The target surface treated here poses a mixed chemical problem. Acidic side chains stand close to small nonpolar patches, two arginines add positive charge, and flexible loops expose backbone groups that can hydrogen bond. A binder must therefore supply positive charge, nonpolar surface and polar groups side by side, each in its proper place. The target is the 4-methyl-5(B-hydroxyethyl)-thiazole monophosphate biosynthesis protein from Coriobacteriales, possibly a single domain of it. The structures and binding outcomes described below all came from computational prediction; none was measured.

Target sequence: MAKVAILLADGFETIEALAPADVLRRAGEDVSLVTINALPHVTTAHGIGIDCDATLDEYDFGACDLIVLPGGMPGTTNLRANERVCELTRQFMSEKRLGAICAAPSILAELGLLDGRVATCYPGCEGAFPAGVRPEELGVYTDDNLVTASGPGFAVDFGLALLELLEGAEAAQRIAAGMLVGR

Starting binder, a 73-residue minibinder: GLTLAEQLEVLRIAFLNADITYSQYKSEFDKLVEAGKALSPEEKMAFKRAKVINQPTMFRYRMMSPEQQKRYQ

In silico complex, binder last:
């Protein structure tokens, strides 16, 4: 059982956070919705109120195996502006595992973390990407400890790729089959 | 001859065209990864990118058509 924190700011993309949370929880992972807000409540980019499991100050990132950065605007901007989120992003990129989807991979690029890596993002969000980092095709890409996905249409596949990173292909295939994905 | 990076792309295309099974794809991919350890630093960067783009993953299997998937079950 891996411990996963999905980091939520007001204006996050609903599907991009909740699809991987659902996928990973179906697999039995310990998934926490962790908000950067002072109180454990956050509103999605589409006006949906979410009760979070913890705030940043309450959650033990020392025991955490994976952080996930959903996209959405202004959610991505709000995550990027938070110094603790940037610190965690650097730490998990170098020492643990990280997932980022849609606009959120731009955070990695702006922090200078994508040199020599392969990562995708939402079209138009690649402005800070080093040359050669972004693949031509939209999709989901796993580069060692980093999983990135292009946008909300890939959110379930993004969750399955995170599960594959944590537990291997058999676990991901079992969950996908139970969810009737790709039938 | 094809470079190792080009061989990875050919391998992925063969899998997506149902010319090889997923098991064959994974096995041949691993052999090419092993061969890549002998590459120069410059060659390793291009090869690293090709490995990520062409790796046998759950996502790649799901991009096959349902008919192609049936052939490899």
């Amino acid at each position: 059982m891996a411990k996963v924190a999905i980091l939520l700011a007001d204006g996050f993309e609903t599907i991009e956070a909740l699809a991987p949370a659902d996928v990973l929880r179906r697999a039995g992972e310990d998934v926490s919705l962790v908000t950067i807000n002072a109180l454990p409540h956050v509103t999605t980019a589409h006006g949906i109120g979410i009760d979070c499991d913890a705030t940043l100050d309450e959650y033990d990132f020392g025991a955490c195996d994976l952080i996930v950065l959903p996209g959405g605007m202004p959610g991505t901007t709000n995550l990027r502006a938070n110094e603790r989120v940037c610190e965690l992003t650097r730490q998990f990129m170098s020492e643990k595992r990280l997932g980022a989807i849609c606009a959120a991979p731009s955070i990695l690029a702006e922090l200078g973390l994508l040199d020599g890596r392969v990562a995708t993002c939402y079209p138009g969000c690649e402005g800070a990407f080093p040359a050669g980092v972004r693949p031509e095709e939209l999709g989901v890409y796993t580069d060692d400890n980093l999983v990135t996905a292009s946008g909300p249409g890939f959110a379930v596949d993004f969750g399955l790729a995170l599960l594959e990173l944590l537990e291997g292909a058999e676990a991901a295939q079992r969950i996908a089959a139970g969810m009737l994905v790709g039938r | 001859g094809l470079t190792l990076a080009e061989q990875l792309e050919v391998l992925r295309i063969a899998f997506l065209n149902a010319d090889i099974t997923y098991s064959q794809y994974k096995s041949e991919f691993d052999k090419l990864v092993e061969a890549g350890k002998a590459l120069s630093p410059e060659e390793k960067m291009a090869f690293k990118r090709a490995k990520v783009i062409n790796q046998p993953t759950m996502f790649r299997y799901r991009m096959m058509s349902p008919e192609q998937q049936k052939r490899y079950q």

In the starting model, helix 3 of the binder supplied most of the interface. Binder Lys48 formed a salt bridge with target Asp143, and binder Arg49 hydrogen bonded to the backbone of target Gly132 and Arg134. Binder Val52 and Ile53 covered nonpolar surface, while Phe59 and Arg62 sat near target Asp157. Each variant below was compared with the incumbent, the best design up to that point.

### Variant 1: A38G/I53T

This variant combined A38G in helix 2 with I53T in helix 3, and it underperformed the incumbent in silico, so the starting design was kept. Binder residue 38 had no lasting target contact before or after. At position 53, isoleucine and threonine both rested on target Pro135, and binder Val52 gained contact with target Thr142. Threonine offers less nonpolar surface than isoleucine, which may have mattered, but the contacts do not separate the two swaps.

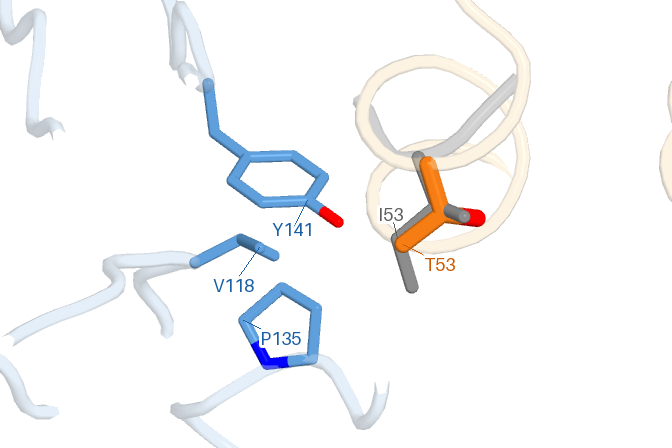
Close-up of I53T, with the old side chain in gray, the new one in orange and target residues Val118, Pro135 and Tyr141 in blue. In every panel, a dashed line is a polar contact in that particular model; the text follows the consensus of the predictions, so the two can differ.

### Variant 2: V52A/M58F

Two helix 3 swaps, V52A and M58F, were tested together, and predicted binding was weaker; the incumbent stood. Val52 had lain against target Val118 and Asp143. Met58 had touched target Gln173, and its backbone had hydrogen bonded to target Glu164. The variant's modelled pose was too uncertain to show what replaced these contacts. Alanine's smaller side chain may have left Val118 less well covered, although M58F could equally account for the loss.

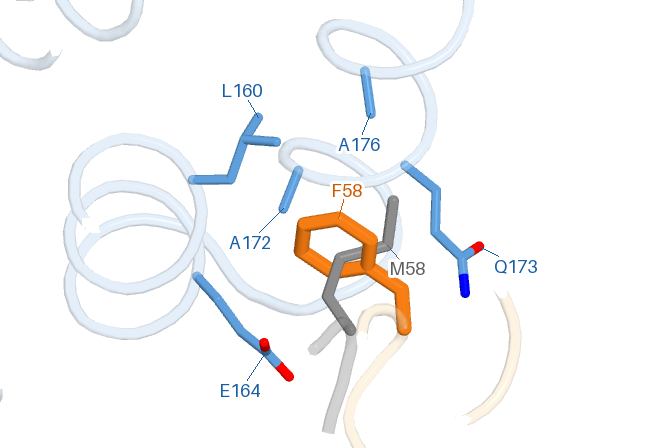
Close-up of M58F, with target residues Leu160, Glu164, Ala172, Gln173 and Ala176.

### Variant 3: V52L/R60Y

Here V52L was paired with R60Y, also in helix 3, and the pair was expected to hurt binding badly. It was not carried forward. Val52 had covered target Val118 and Asp143, whereas Arg60 had made only marginal contact with target Tyr141. No reliable placement was predicted for either new side chain. Leucine is nonpolar like valine but larger, so a problem of fit is possible; the contacts cannot confirm it.

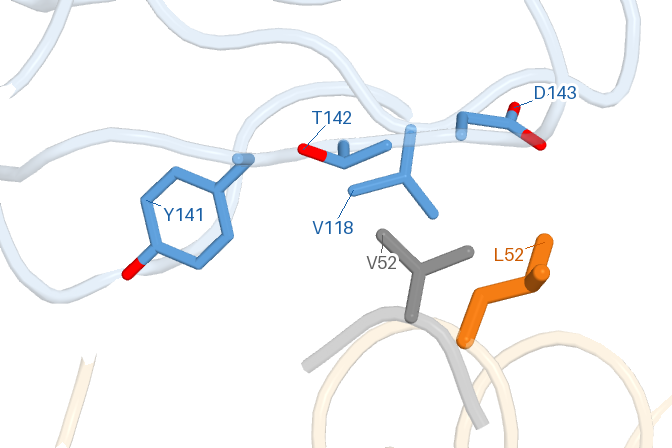
Close-up of V52L, with target residues Val118, Tyr141, Thr142 and Asp143.

### Variant 4: V52A/F59W

V52A returned, this time beside F59W in the same helix, and the variant underperformed in silico. The incumbent remained the starting design. Phe59 had rested against target Gly139, Val140, Phe154 and Asp157, a largely nonpolar setting with an acid at its edge. Tryptophan is bulkier and may have been hard to accommodate there, but the model gave no dependable pose, and V52A was a second possible cause.

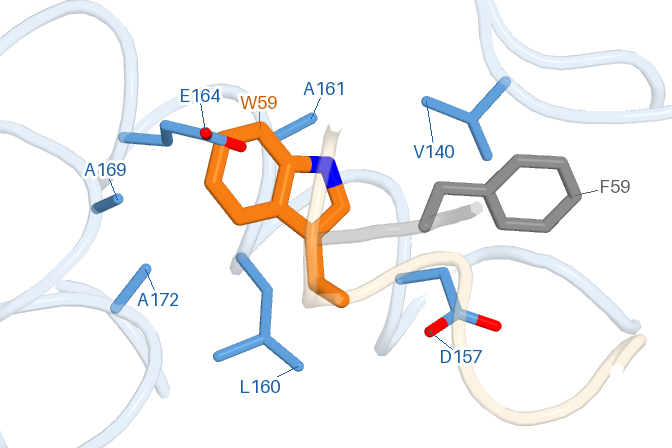
Close-up of F59W laid onto the earlier design's pose, with target residues Val140, Asp157, Leu160, Ala161, Glu164, Ala169 and Ala172.

### Variant 5: V52Y/Q69Y

This variant placed tyrosine at two positions, through V52Y in helix 3 and Q69Y in helix 4. Predicted binding was far weaker, and the incumbent was retained. Val52 had direct contacts with target Val118 and Asp143, while Gln69 only grazed target Gly182. Tyrosine is much larger than valine, so crowding at position 52 is a plausible cause. The new contacts could not be read with confidence, and the effect of Q69Y remains unresolved.

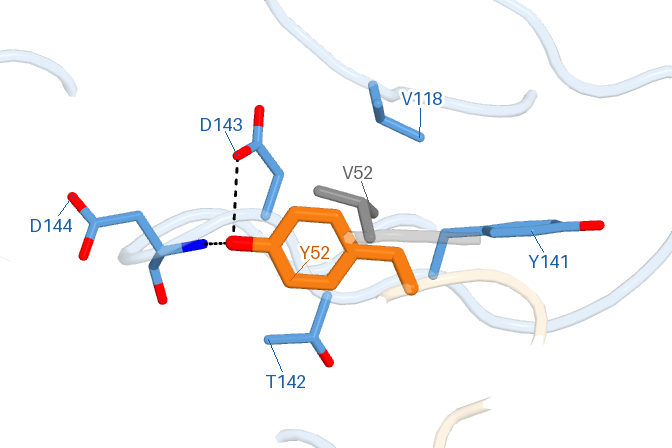
Close-up of V52Y, with target residues Val118, Tyr141, Thr142, Asp143 and Asp144.

### Variant 6: P56S/F59Y

P56S and F59Y, one helical turn apart in helix 3, were introduced together, and the variant outperformed the incumbent in silico by a wide margin. Both swaps were carried forward.

Pro56 had made no lasting target contact. In its place, the Ser56 side chain hydrogen bonded to the backbone of target Val140 and touched target Tyr141. Phe59 had relied on packing alone, whereas the Tyr59 side chain hydrogen bonded to the backbone of target Asp157 and Ala161 and lay against target Leu160 and Ala161. The whole pose shifted: binder Arg62 exchanged its salt bridge with target Asp157 for one with target Glu164, and binder Met63 reached target Leu160. The added hydroxyl groups probably helped by meeting exposed polar backbone, though neither swap can claim the gain alone.

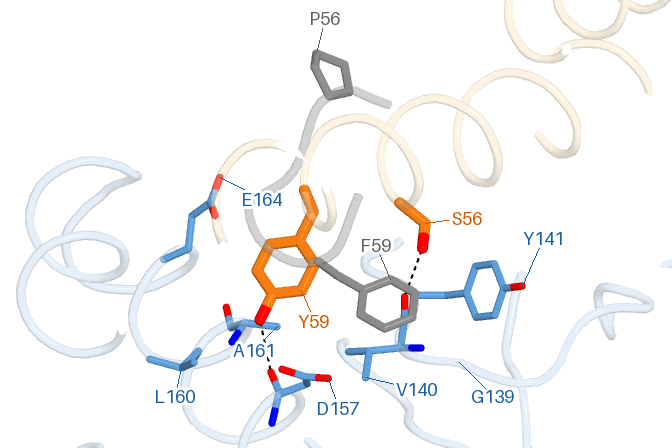
Close-up of F59Y and P56S, with target residues Gly139, Val140, Tyr141, Asp157, Leu160, Ala161 and Glu164.

### Variant 7: R62A/S65V

R62A in helix 3 and S65V in the following loop were expected to hurt binding severely, and neither was kept. Arg62 had held a salt bridge with target Glu164. Ala62 kept the backbone hydrogen bond to target Gln173 and the contact with that residue, but the salt bridge was gone. Position 65 stayed at the margin of target Val181 and Gly182, and binder Gln68 lost its contact with Gly182. The missing positive charge is a likely contributor.

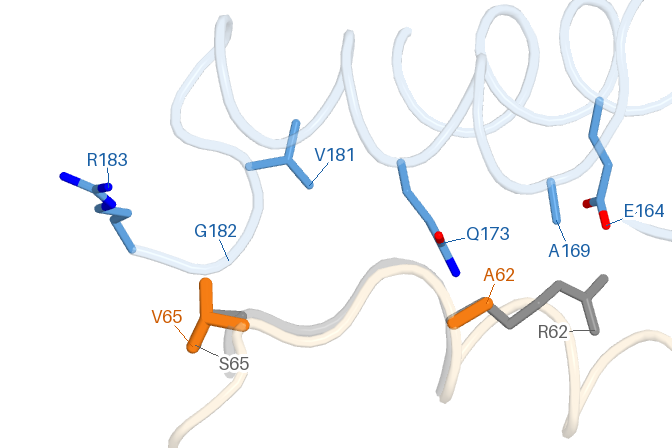
Close-up of R62A and S65V, with target residues Glu164, Ala169, Gln173, Val181, Gly182 and Arg183.

### Variant 8: R12K/S56M

R12K in helix 1 was combined with S56M in helix 3, and predicted binding fell sharply. The incumbent was unchanged. Arg12 had formed a salt bridge with target Glu137, but Lys12 made no lasting contact. Met56 still touched target Tyr141, yet it lost serine's hydrogen bond to the backbone of target Val140, presumably because its side chain lacks a hydroxyl. Binder Arg60 gained a hydrogen bond to the backbone of target Leu138, while binder Met63 lost target Leu160.

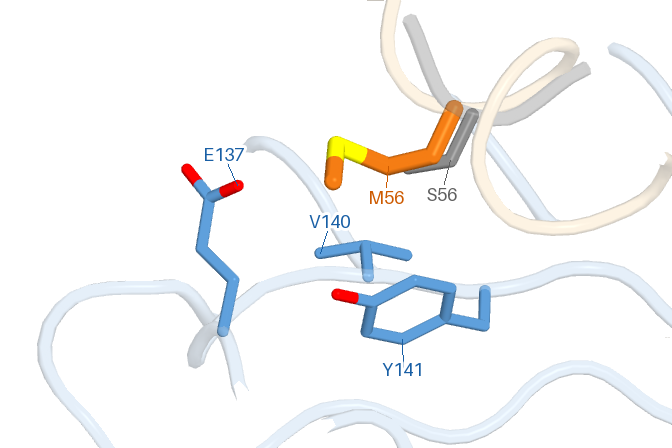
Close-up of S56M, with target residues Glu137, Val140 and Tyr141.

### Variant 9: I53M/S65Q

I53M in helix 3 and S65Q in the loop made a variant that fell far short of the incumbent in silico, and both were dropped. Local contacts had actually grown. Met53 touched target Tyr141 as well as Pro135, and the Gln65 side chain hydrogen bonded to the backbone of target Val181. Elsewhere, binder Arg49 lost its hydrogen bond to the backbone of target Arg134, and binder Gln68 moved off target Gly182. These modest losses do not fully explain so large a drop.

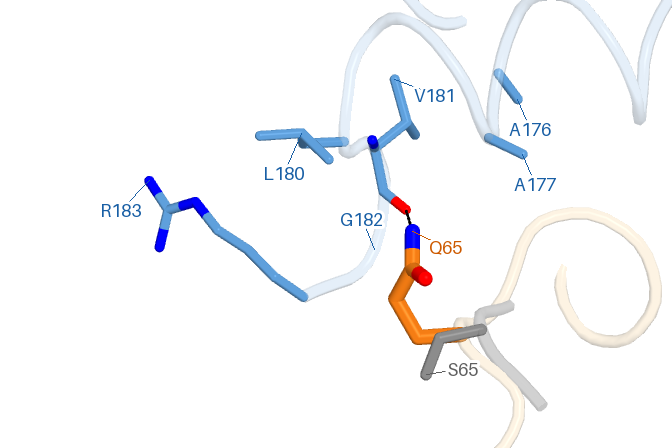
Close-up of S65Q, with target residues Ala176, Ala177, Leu180, Val181, Gly182 and Arg183.

### Variant 10: R49L/M63N

With R49L and M63N together in helix 3, predicted binding was weaker, and the incumbent held its place. Leu49 lay against target Val118 and Pro135 but gave up arginine's hydrogen bonds to the backbone of target Gly132 and Arg134. Asn63 exchanged methionine's contacts with target Leu160, Ala172 and Gln173 for one with target Ala176. Polar asparagine seems a poor match for this mostly nonpolar patch, though the loss of Arg49 may have weighed as much.

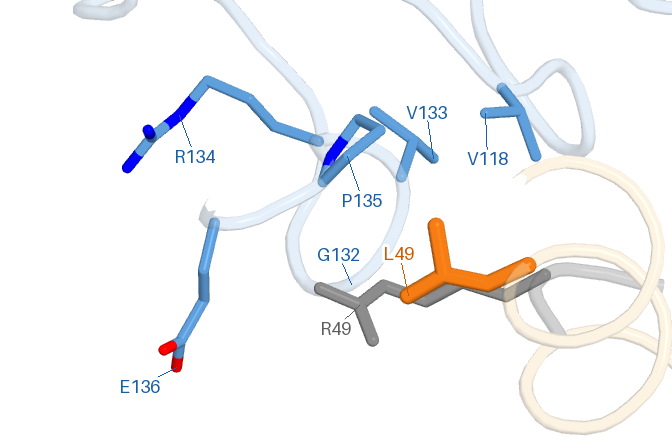
Close-up of R49L, with target residues Val118, Gly132, Val133, Arg134, Pro135 and Glu136.

### Variant 11: M45I/S56D

M45I, near the start of helix 3, joined S56D farther along it, and the combination was expected to hurt binding strongly. It was set aside. Met45 had rested on target Gly116, and the Ser56 side chain had hydrogen bonded to the backbone of target Val140. The predicted pose was not firm enough to trace either new residue. Aspartate brings a negative charge to a place where neutral serine had fitted, which may have been costly.

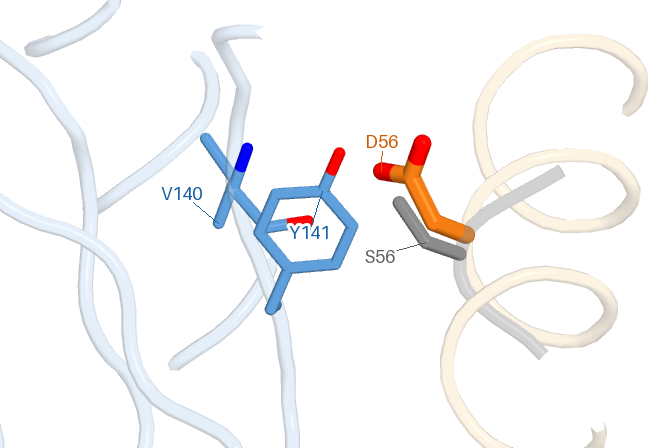
Close-up of S56D, with target residues Val140 and Tyr141.

### Variant 12: R12Y/S56E

R12Y in helix 1 and S56E in helix 3 gave much weaker predicted binding, so the incumbent carried on. Tyr12 lost the salt bridge with target Glu137. Glu56 stayed against target Tyr141 without serine's hydrogen bond to the backbone of target Val140. Binder Arg62, Met63 and Gln68 also lost contacts, with target Gln173, Leu160 and Gly182 respectively. Removing a positive charge and adding a negative one probably suited this acidic surface poorly, but the two effects cannot be separated.

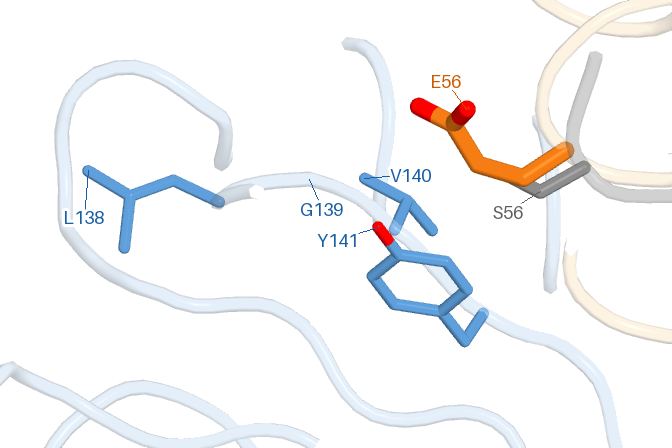
Close-up of S56E, with target residues Leu138, Gly139, Val140 and Tyr141.

### Variant 13: R60Q/R62L

R60Q and R62L replaced two arginines in helix 3, and the result was far inferior in silico; neither swap was adopted. Arg60 had only brushed target Glu137, and Gln60 made no lasting contact. Leu62 kept the backbone hydrogen bond to target Gln173 but lost both the salt bridge with target Glu164 and the side-chain contact with Gln173. Leucine cannot replace arginine's charge, the likelier source of trouble given how little Arg60 had touched.

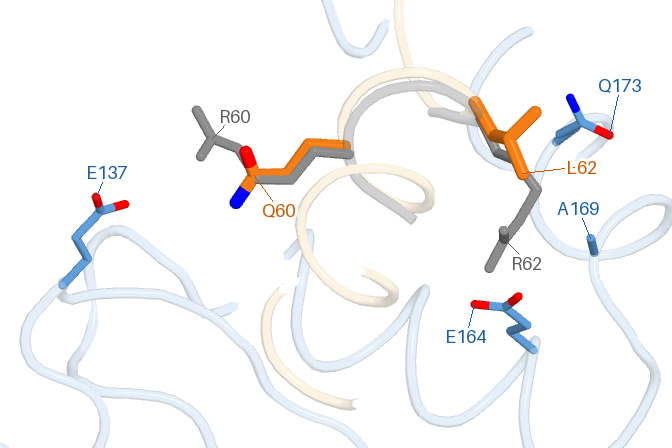
Close-up of R62L and R60Q, with target residues Glu137, Glu164, Ala169 and Gln173.

### Variant 14: A50Q/I53T

I53T was tried again, now with A50Q in helix 3, and the variant outperformed the incumbent in silico. Both swaps were carried forward. Residue 50 made no lasting target contact in either form. Thr53 moved from target Pro135 to target Tyr141, while binder Arg49 gained contacts with target Gly132 and Pro135 and binder Lys48 reached target Val118. There were costs: Arg49 lost its hydrogen bond to the backbone of target Arg134, and Val52 left target Asp143. I53T had accompanied a loss in the first variant, beside A38G and before the pose shifted, so its value appears to depend on context.

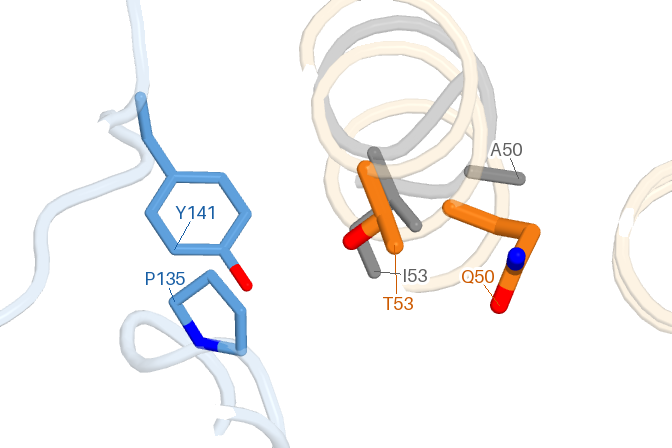
Close-up of I53T and A50Q, with target residues Pro135 and Tyr141.

### Variant 15: M45P/Y59F

M45P and Y59F were made at opposite ends of helix 3, and predicted binding was far weaker. The incumbent, now carrying Gln50 and Thr53, was kept. Tyr59 had hydrogen bonded through its side chain to the backbone of target Asp157 and Ala161, which phenylalanine, lacking the hydroxyl, cannot do. That loss probably contributed. Proline can also disturb a helix, however, and no trustworthy pose was available to weigh one swap against the other.

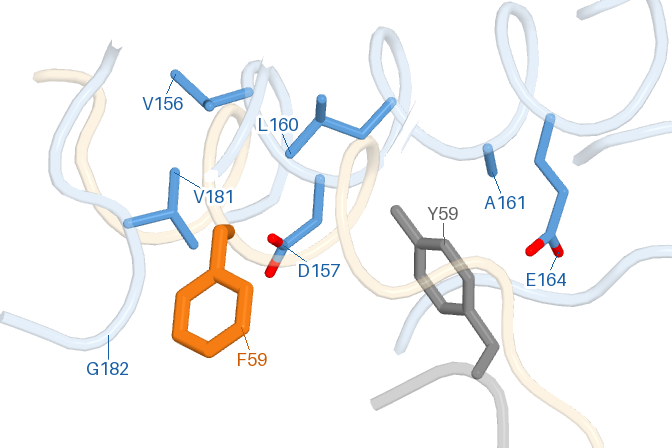
Close-up of Y59F laid onto the earlier design's pose, with target residues Val156, Asp157, Leu160, Ala161, Glu164, Val181 and Gly182.

### Variant 16: R49L/Q55Y

R49L reappeared with Q55Y, both in helix 3, and the pair underperformed in silico. Neither was retained. Leu49 kept target Val118 and Pro135 but lost target Gly132, including arginine's hydrogen bond to its backbone. Gln55 had made slight contact with target Thr142, and Tyr55 made none that lasted. Binder Val52 regained target Asp143, but Thr53 lost target Tyr141. As before, leucine's inability to replace arginine's polar contact is a reasonable partial explanation.

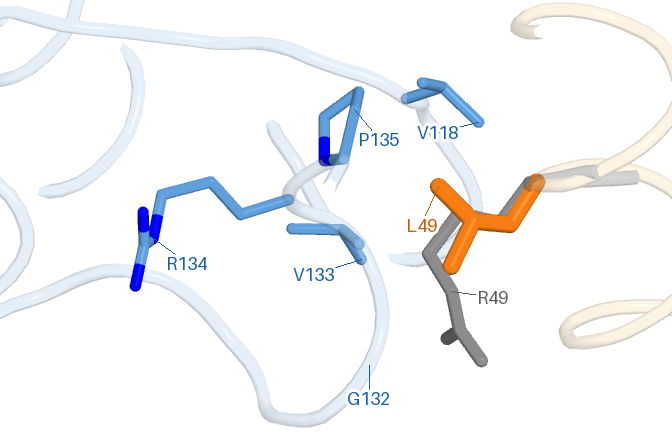
Close-up of R49L, with target residues Val118, Gly132, Val133, Arg134 and Pro135.

### Variant 17: M45E/M63Y

M45E and M63Y replaced two methionines of helix 3, and the variant was expected to hurt binding greatly. The incumbent survived. Met45 had lain on target Gly116, while Met63 had covered target Leu160, Ala172 and Gln173. The model did not settle on a reliable arrangement, so the new contacts are unknown. Tyrosine is bulkier and more rigid than methionine and may have fitted poorly, but the charged Glu45 is an equally open explanation.

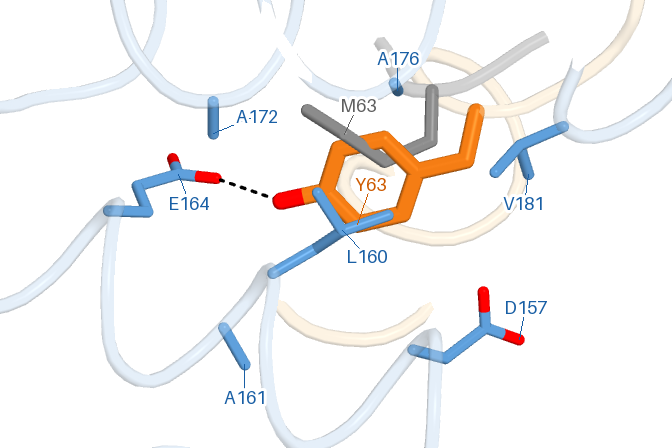
Close-up of M63Y, with target residues Asp157, Leu160, Ala161, Glu164, Ala172, Ala176 and Val181.

### Variant 18: R62L/M63Q

R62L and M63Q changed neighboring residues in helix 3, and predicted binding dropped by a large margin; both were rejected. Leu62 lost the salt bridge with target Glu164 and the backbone hydrogen bond to target Gln173, leaving only faint contact with target Ala169 and Gln173. Gln63 merely skimmed target Leu160 and Val181. Binder Tyr59 gained contact with Glu164, which did not compensate. Loss of charge at position 62 probably contributed, alongside the weaker nonpolar contact at 63.

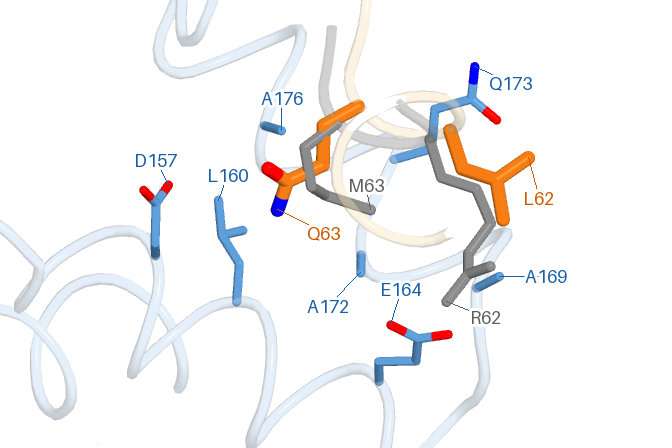
Close-up of M63Q and R62L, with target residues Asp157, Leu160, Glu164, Ala169, Ala172, Gln173 and Ala176.

### Final design

The best design overall was the incumbent established by A50Q/I53T, which also carried P56S/F59Y. Its predicted binding was far stronger than that of the starting design, and its modelled interface was confident.

Final binder: GLTLAEQLEVLRIAFLNADITYSQYKSEFDKLVEAGKALSPEEKMAFKRQKVTNQSTMYRYRMMSPEQQKRYQ

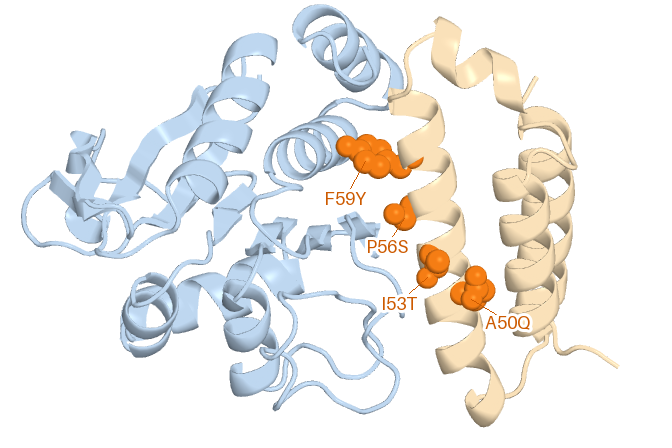
The whole final complex, with the target in pale blue, the binder in pale orange and the side chains that differ from the start shown as orange spheres.

### What this target wants from a binder

The predictions favor a helix that alternates positive, nonpolar and hydroxyl-bearing side chains. Arginine at 62 had the most consistent support: alanine once and leucine twice each cost its salt bridge with target Glu164, and all three variants fell far behind, though always with a second swap. Arginine at 49 also looked useful, since leucine lost its polar contacts in two losing pairs. Lys48, which bridges target Asp143, was never varied. Arg12 pairs with target Glu137, but its replacements always accompanied changes at 56.

At 56 and 59, the predictions favor small or aromatic side chains with a hydroxyl that can reach target backbone. Serine at 56 was preferred over methionine, aspartate and glutamate, and tyrosine at 59 over phenylalanine, always in paired tests. Valine at 52 and methionine at 45 and 63 suited the nonpolar contacts better than any replacement tried, again without isolated proof. Threonine at 53 was favored only in the later context.

The patterns to avoid are losing positive charge near the target's acids, adding negative charge at 45 or 56, and enlarging position 52. Extra contacts alone are a poor guide, as I53M/S65Q showed. Single swaps at 45, 52, 56, 59 and 63 would be the clearest way to test these lessons.